Fitting a helical minibinder to a DHFR domain-containing protein

A protein surface that mixes greasy side chains with charged ones poses a problem: a binder must cover the former without stripping water from the latter and leaving them unpaired. The site considered here, on a DHFR domain-containing protein from Eubacteriales, set methionines, prolines and a tryptophan beside arginines, glutamates and a lysine. All structures and binding effects below were model predictions, and experiments might tell a different story.

Target sequence, possibly one domain of the protein: MHKFEPLTAVVLVDNNMGIGSGSDILFHCRPFREQQMRILANYPVIMGRTAYESFPWEKVPAMWCSRILLLSSTAKPDGRAEIFRSVSELIDACPRRTMVFGGECTFKALLPYCSTIMACQADIELPADRRFPVALGKNKCWKVCERSKVLQGPHKLDVPCQFVTYARDIRVEPVRWPDGRANQLPTCG

Starting binder, 66 residues: MENLFDRILKDNPPEIKDRMKRIVEKLIDQMDPETAKAFIEKLKGFKGDPDELKEVLLKAMLDLFE

The predicted pose of the binder on its target:
Amino acid sequence: MHKFEPLTAVVLVDNNMGIGSGSDILFHCRPFREQQMRILANYPVIMGRTAYESFPWEKVPAMWCSRILLLSSTAKPDGRAEIFRSVSELIDACPRRTMVFGGECTFKALLPYCSTIMACQADIELPADRRFPVALGKNKCWKVCERSKVLQGPHKLDVPCQFVTYARDIRVEPVRWPDGRANQLPTCG
Amino acid sequence: MENLFDRILKDNPPEIKDRMKRIVEKLIDQMDPETAKAFIEKLKGFKGDPDELKEVLLKAMLDLFE
Repeated sequence: MHKFEPLTAVVLVDNNMGIGSGSDILFHCRPFREQQMRILANYPVIMGRTAYESFPWEKVPAMWCSRILLLSSTAKPDGRAEIFRSVSELIDACPRRTMVFGGECTFKALLPYCSTIMACQADIELPADRRFPVALGKNKCWKVCERSKVLQGPHKLDVPCQFVTYARDIRVEPVRWPDGRANQLPTCG
Repeated sequence: MENLFDRILKDNPPEIKDRMKRIVEKLIDQMDPETAKAFIEKLKGFKGDPDELKEVLLKAMLDLFE
């Protein structure tokens, strides 16, 4: 078994940490969708059931995606995703460089295992019933380490956005590691 | 079209070439004829590297979400 590598969360948020209303995303953001498609092509991706079911798979050739790791206690096999029934089972099997697409419950469960958050911050505030569990920019555990320029997608309904990468300040709160599942490399010699 | 993949992906395993060819075929199948024709002409004239080709395909894919 390989050594666990901390996860990276990937999220689109509005000005008040909103990520969704009902089962849908809050708004159109072409730059974020492009990022999602690049990540799907190049990295293993964890999705919760709500995020997985709302993604437009009919428009995405199956061979575009690297690996999709679906965290769900109830989902049935569909030939696209590898299914994991618990966080423990998922974390024990995670490949290196795994990304987390959410939704809210999945972020809550997996953020303790993340060292990085790649946030797309859209300059809008809409009614939301689901939120990212960290108040980015205010929470002392997460510090900005990179910002993009402000981006504007080509669609007239796209909102201005900025990609902001946050790193966990491990002096405040360290990354959670799998119990007894950390790679037992012969580090002493 | 075949010449494009041989030229752009020559340093890649044959499996990567085949995967990209199949992605292009599936995208074209979802397009109306005029859009497909324009897309094919864009690919025939493409002169970038494999990463730039992936960006072209990604954007074509997202245009179909509309």

The binder met the site with its second and fourth helices. Each mutant was compared with the running best, initially this starting design.

Binder substitution M61V was predicted to impair binding severely. In helix 4, the methionine had nestled among target M37, V60, P61 and W64, whereas the mutant could not be placed reliably. Valine is also hydrophobic, but it is short and branched, and probably could not fill the same space.

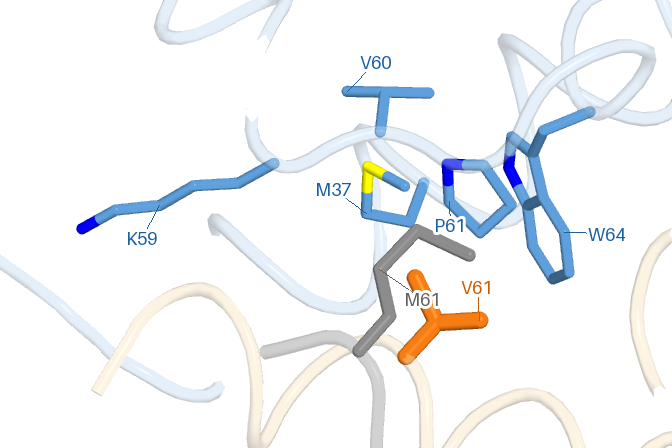
Binder M61V with target M37, K59, V60, P61 and W64, showing the old side chain in gray, the new one in orange and target residues in blue. Only one of the repeated predictions is pictured each time, with dashes for its possible hydrogen bonds; the text counts only contacts that most of the models share.

E55H, also in helix 4, was expected to hurt badly. The glutamate had formed a salt bridge with target R38, and no dependable binding arrangement emerged without it. Histidine carries no negative charge, so the lost pairing was a likely cause.

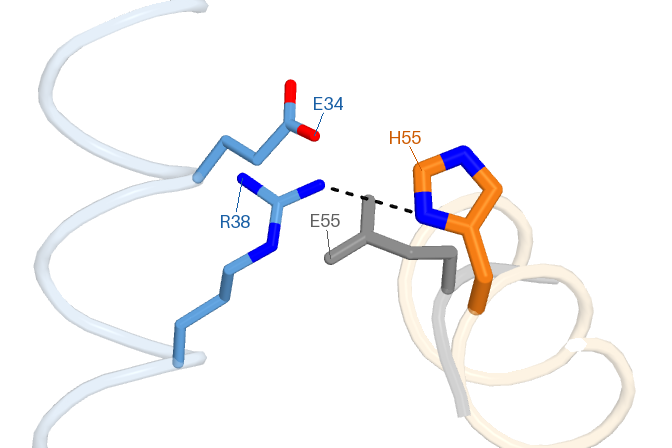
Binder E55H with target E34 and R38.

At the binder's C-terminus, E66V was predicted to impair binding. The glutamate had only grazed target H155, and the valine grazed H28 as well. Elsewhere, binder R19 gained backbone partners for hydrogen bonding, while binder K26 left target M63. These shifts offered no clear explanation.

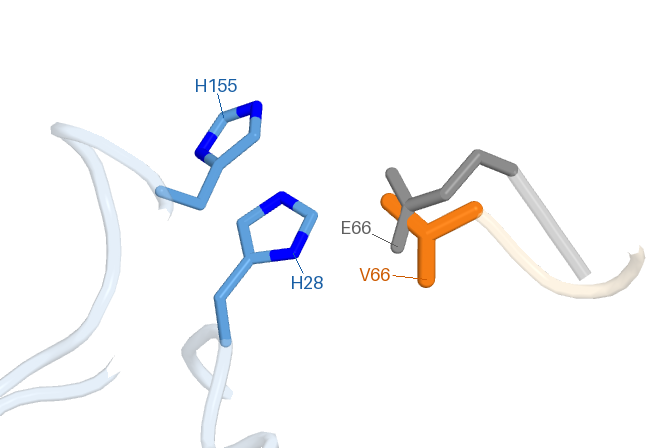
Binder E66V with target H28 and H155.

The triple mutant K54M/L58Y/M61F was expected to hurt greatly. In helix 4, K54 had brushed target N42 and W64, L58 had rested against target E34, M37, R38 and W64, and M61 had filled the neighbouring hydrophobic patch. The mutant's position on the target was uncertain. The new rings may have crowded the interface, though no substitution could be blamed individually.

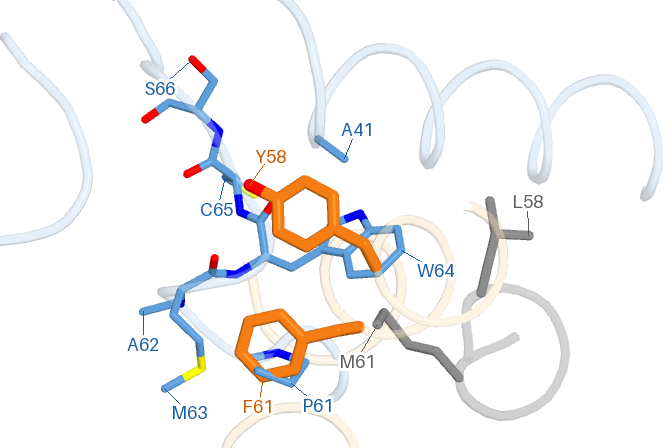
Binder L58Y and M61F, overlaid on the earlier design's pose, with target A41, P61, A62, M63 and W64.

K26D, in helix 2, was predicted to improve binding. The lysine had lain against target P61 and M63; the aspartate kept P61 and hydrogen-bonded to the backbone of target A62. Binder R19 also gained hydrogen bonds to the backbone of target A41, M63 and W64. The shorter, acidic side chain may have let the helix settle against this stretch. K26D was carried forward as the running best.

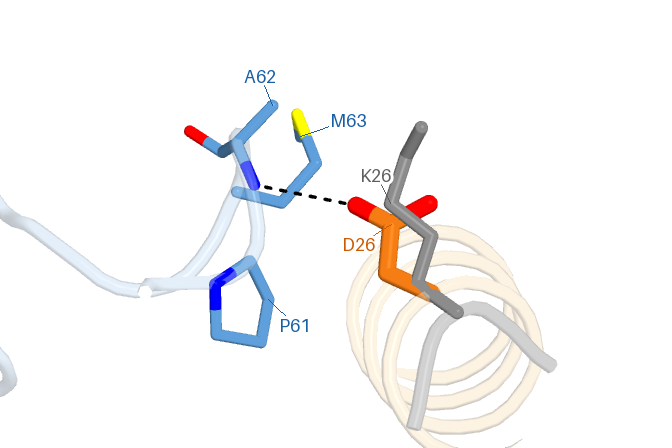
Binder K26D with target P61, A62 and M63.

Binder K59Q was expected neither to help nor to hurt appreciably, and was not kept. This helix 4 lysine had acquired a salt bridge with target E34, which glutamine exchanged for hydrogen bonds to target R30 and E34. A neutral polar group apparently served about as well as a charge.

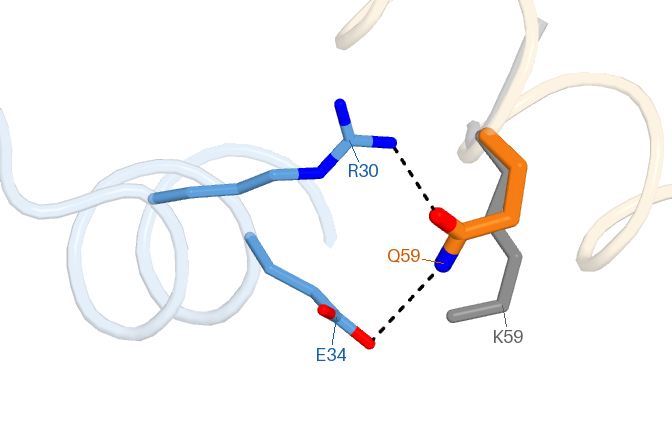
Binder K59Q with target R30 and E34.

Combining K10R/I23V/K59Q was predicted to impair binding. Binder position 10, in a loop, stayed clear of the target, and Q59 bonded as before. In helix 2, valine retained the isoleucine's partners, target P61, M63 and W64, but binder D26 and Q30 lost their hydrogen bonds to the target backbone. Since K59Q alone had been neutral, suspicion fell on the smaller valine, without proof.

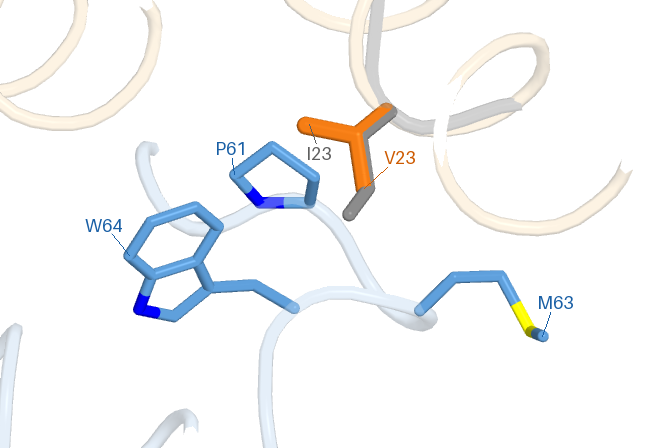
Binder I23V with target P61, M63 and W64.

For R19K/L27Y/E55P, the prediction was greatly impaired binding. In helix 2, R19 had bonded to the target backbone and L27 had touched target P61, while E55 had paired with target R38. No trustworthy complex was obtained. Lysine offers fewer hydrogen-bond donors, tyrosine adds bulk, and proline both removes the charge and disrupts helices, so any could have contributed.

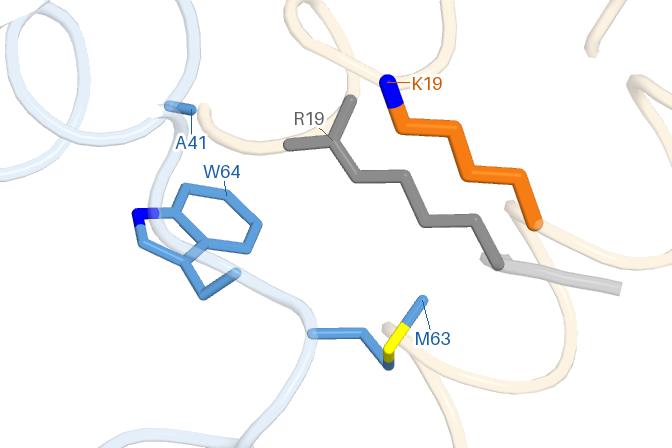
Binder R19K, overlaid on the earlier design's pose, with target A41, M63 and W64.

E55F was expected to hurt substantially. The salt bridge to target R38 gave way to glancing contact with target E34 and R38. Together with the histidine result, this suggested that a ring was a poor replacement for a carboxylate facing that arginine.

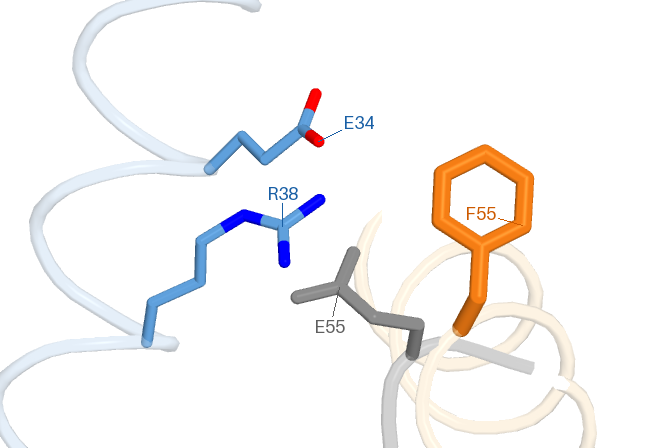
Binder E55F with target E34 and R38.

L4V/Q30I/F65M was predicted to improve binding greatly. Binder position 4, in helix 1, made no lasting target contact either way. In helix 2, Q30 had hydrogen-bonded to the backbone of target K59, whereas isoleucine leaned against that residue, whose long carbon chain can accept hydrophobic partners. In helix 4, methionine kept the phenylalanine's contacts with target P56 and K59 and added R33 and M37, perhaps through its flexibility.

Binder L64 also settled against target K59. Several hydrogen bonds disappeared, including that between binder D26 and target A62, so closer nonpolar fit seemed to outweigh them. The credit could not be divided, and all three substitutions joined K26D in the running best.

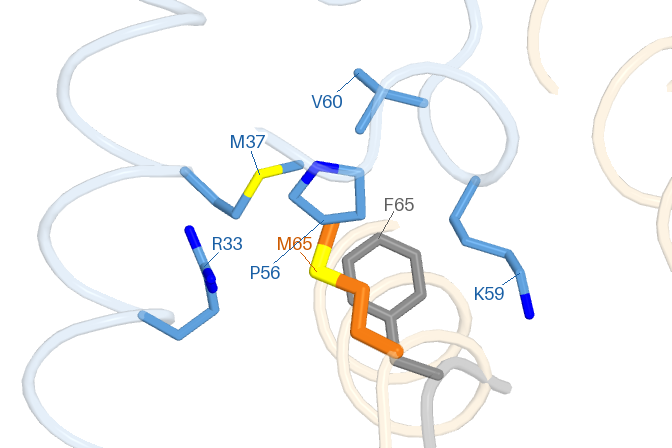
Binder F65M with target R33, M37, P56, K59 and V60.

Binder L64W, in helix 4, was expected to hurt severely. The leucine had lain against target K59 and bonded to it through its own backbone, but tryptophan only skimmed it. Binder M65 also lost target R33 and M37, suggesting that the large ring displaced the end of the helix.

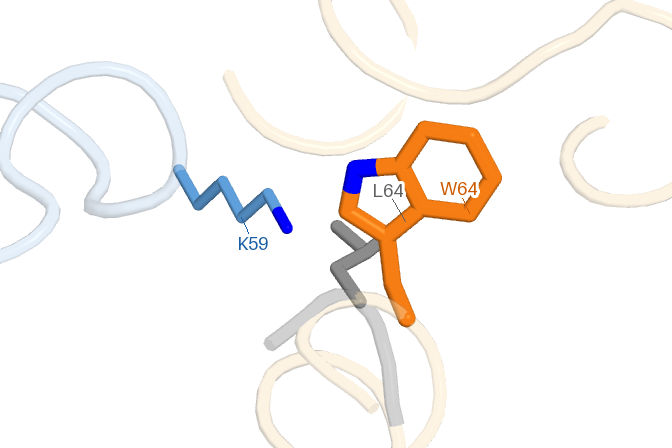
Binder L64W with target K59.

A large impairment of binding was predicted for R19K/I23Q/L64Y. The lysine lost the arginine's hydrogen bonds to the backbone of target M63 and W64. Glutamine kept only a faint touch on target M63 where isoleucine had covered P61, M63 and W64, and tyrosine hardly reached target K59. Both binding helices lost contacts, so the cause could not be narrowed further.

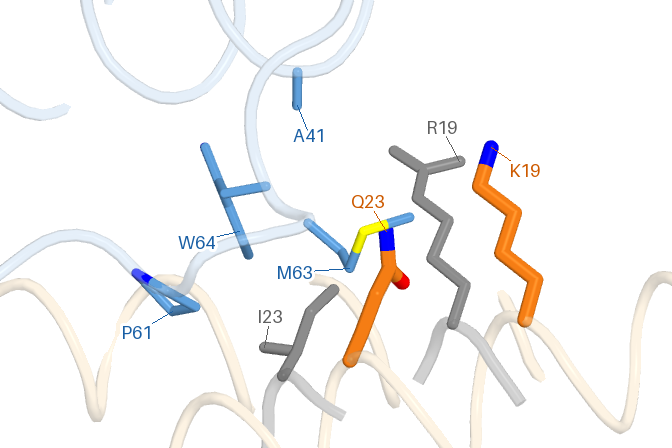
Binder I23Q and R19K with target A41, P61, M63 and W64.

D18K was predicted to leave binding essentially unchanged and was not adopted. Neither side chain at this helix 2 position engaged the target consistently, which probably explained why reversing the charge mattered so little.

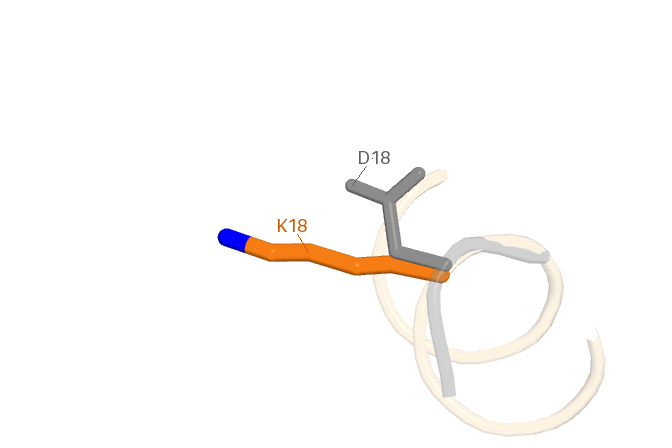
Binder D18K, with no target residue near enough to be drawn.

I23F/E55Q/L57A was expected to hurt. Phenylalanine kept contact with target P61, M63 and W64, while alanine, in helix 4, gave up the leucine's light touch on target W64. Glutamine removed a repulsion between binder E55 and target E34, but reduced the R38 salt bridge to a hydrogen bond. Weaker pairing would fit the other position 55 results, although this mutant did not isolate it.

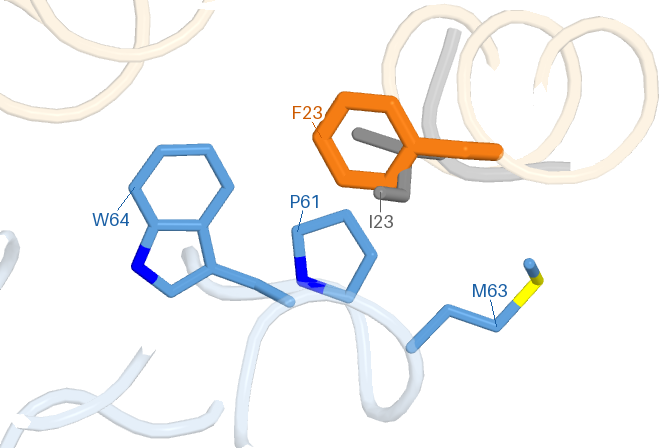
Binder I23F with target P61, M63 and W64.

With I23S/D26M/L62Y, binding was predicted to be heavily impaired. Binder I23 and D26 had both contacted target P61, and L62, in helix 4, had fitted against target R30, R33 and E34. The mutant had no well-defined placement. Lost hydrophobic cover at position 23, the change of acid at 26 and added bulk at 62 were all possible causes.

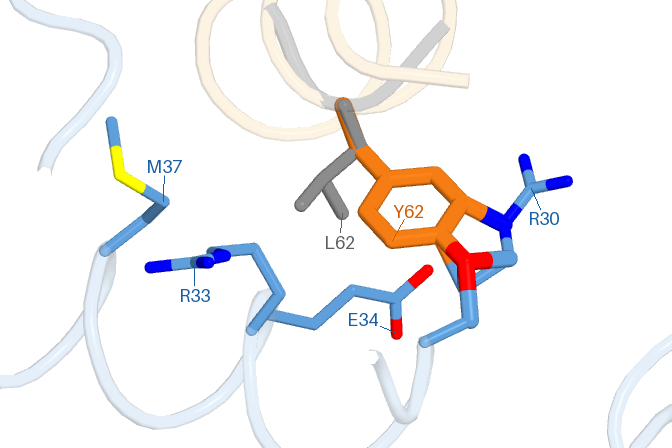
Binder L62Y with target R30, R33, E34 and M37.

Binder K54Y was expected to make little difference and was not retained. The lysine had brushed target N42 and W64, and tyrosine made fuller contact with W64. There seemed to be room for a ring at this edge, but the added contact brought no evident benefit.

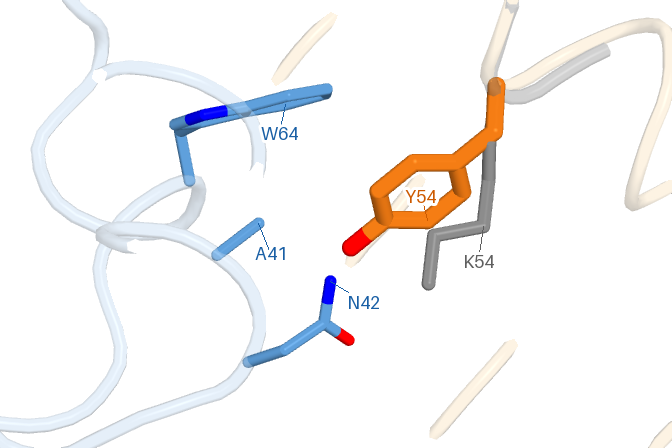
Binder K54Y with target A41, N42 and W64.

L62W was predicted to impair binding sharply. Leucine had fitted against target R30, R33 and E34, presumably along their carbon chains, and with tryptophan the complex could not be modelled with any certainty. As with the tyrosine-containing mutant, a large ring probably exceeded the available space.

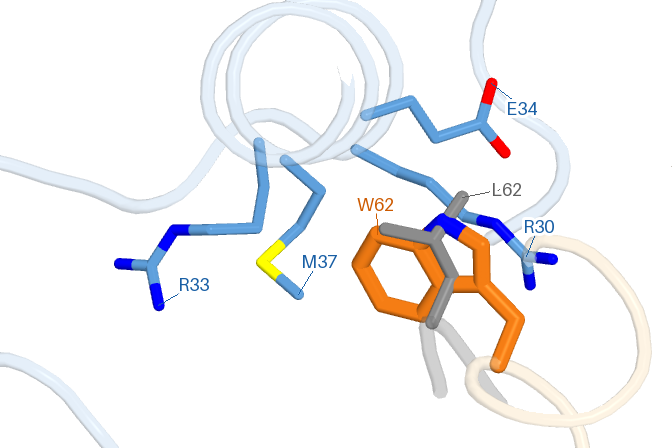
Binder L62W with target R30, R33, E34 and M37.

The overall best design carried L4V/K26D/Q30I/F65M. It was predicted to bind far better than the start, with a confidently modelled interface.

Final sequence: MENVFDRILKDNPPEIKDRMKRIVEDLIDIMDPETAKAFIEKLKGFKGDPDELKEVLLKAMLDLME

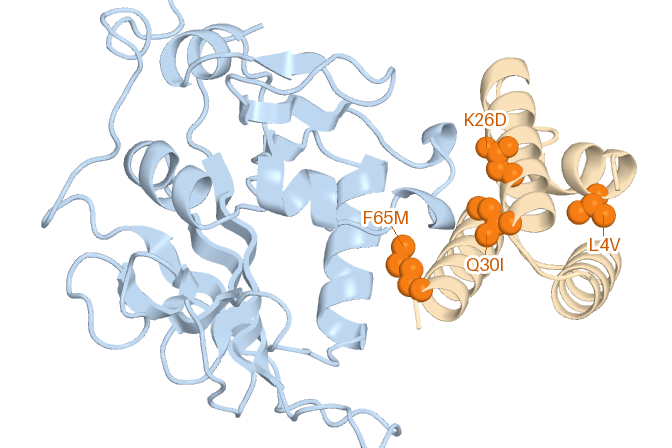
The whole final complex, with the target in pale blue, the binder in pale orange and side chains that differ from the start as orange spheres.

The predictions favored a core of aliphatic side chains and methionines. Binder I23, L58 and M61 covered the patch around target M37, V60, P61, M63 and W64, and L62 lay against target R30, R33 and E34. Binder I30, L64 and M65 gathered around target K59, with M65 extending to R33, M37 and P56. The evidence was most direct for M61, L62 and L64, which were each changed alone.

Around that core, the predictions favored glutamate at binder position 55 facing target R38, aspartate over lysine at 26 and, less certainly, arginine at 19 for the backbone of target M63 and W64. Binder D63 and E66 paired with target R30, while binder positions 18, 54 and 59 tolerated the changes tried. The changes to avoid were removing the acid at 55 or 66, shortening 61 to valine and placing large aromatic rings at 62 or 64, with more tentative evidence against small or polar residues at 23.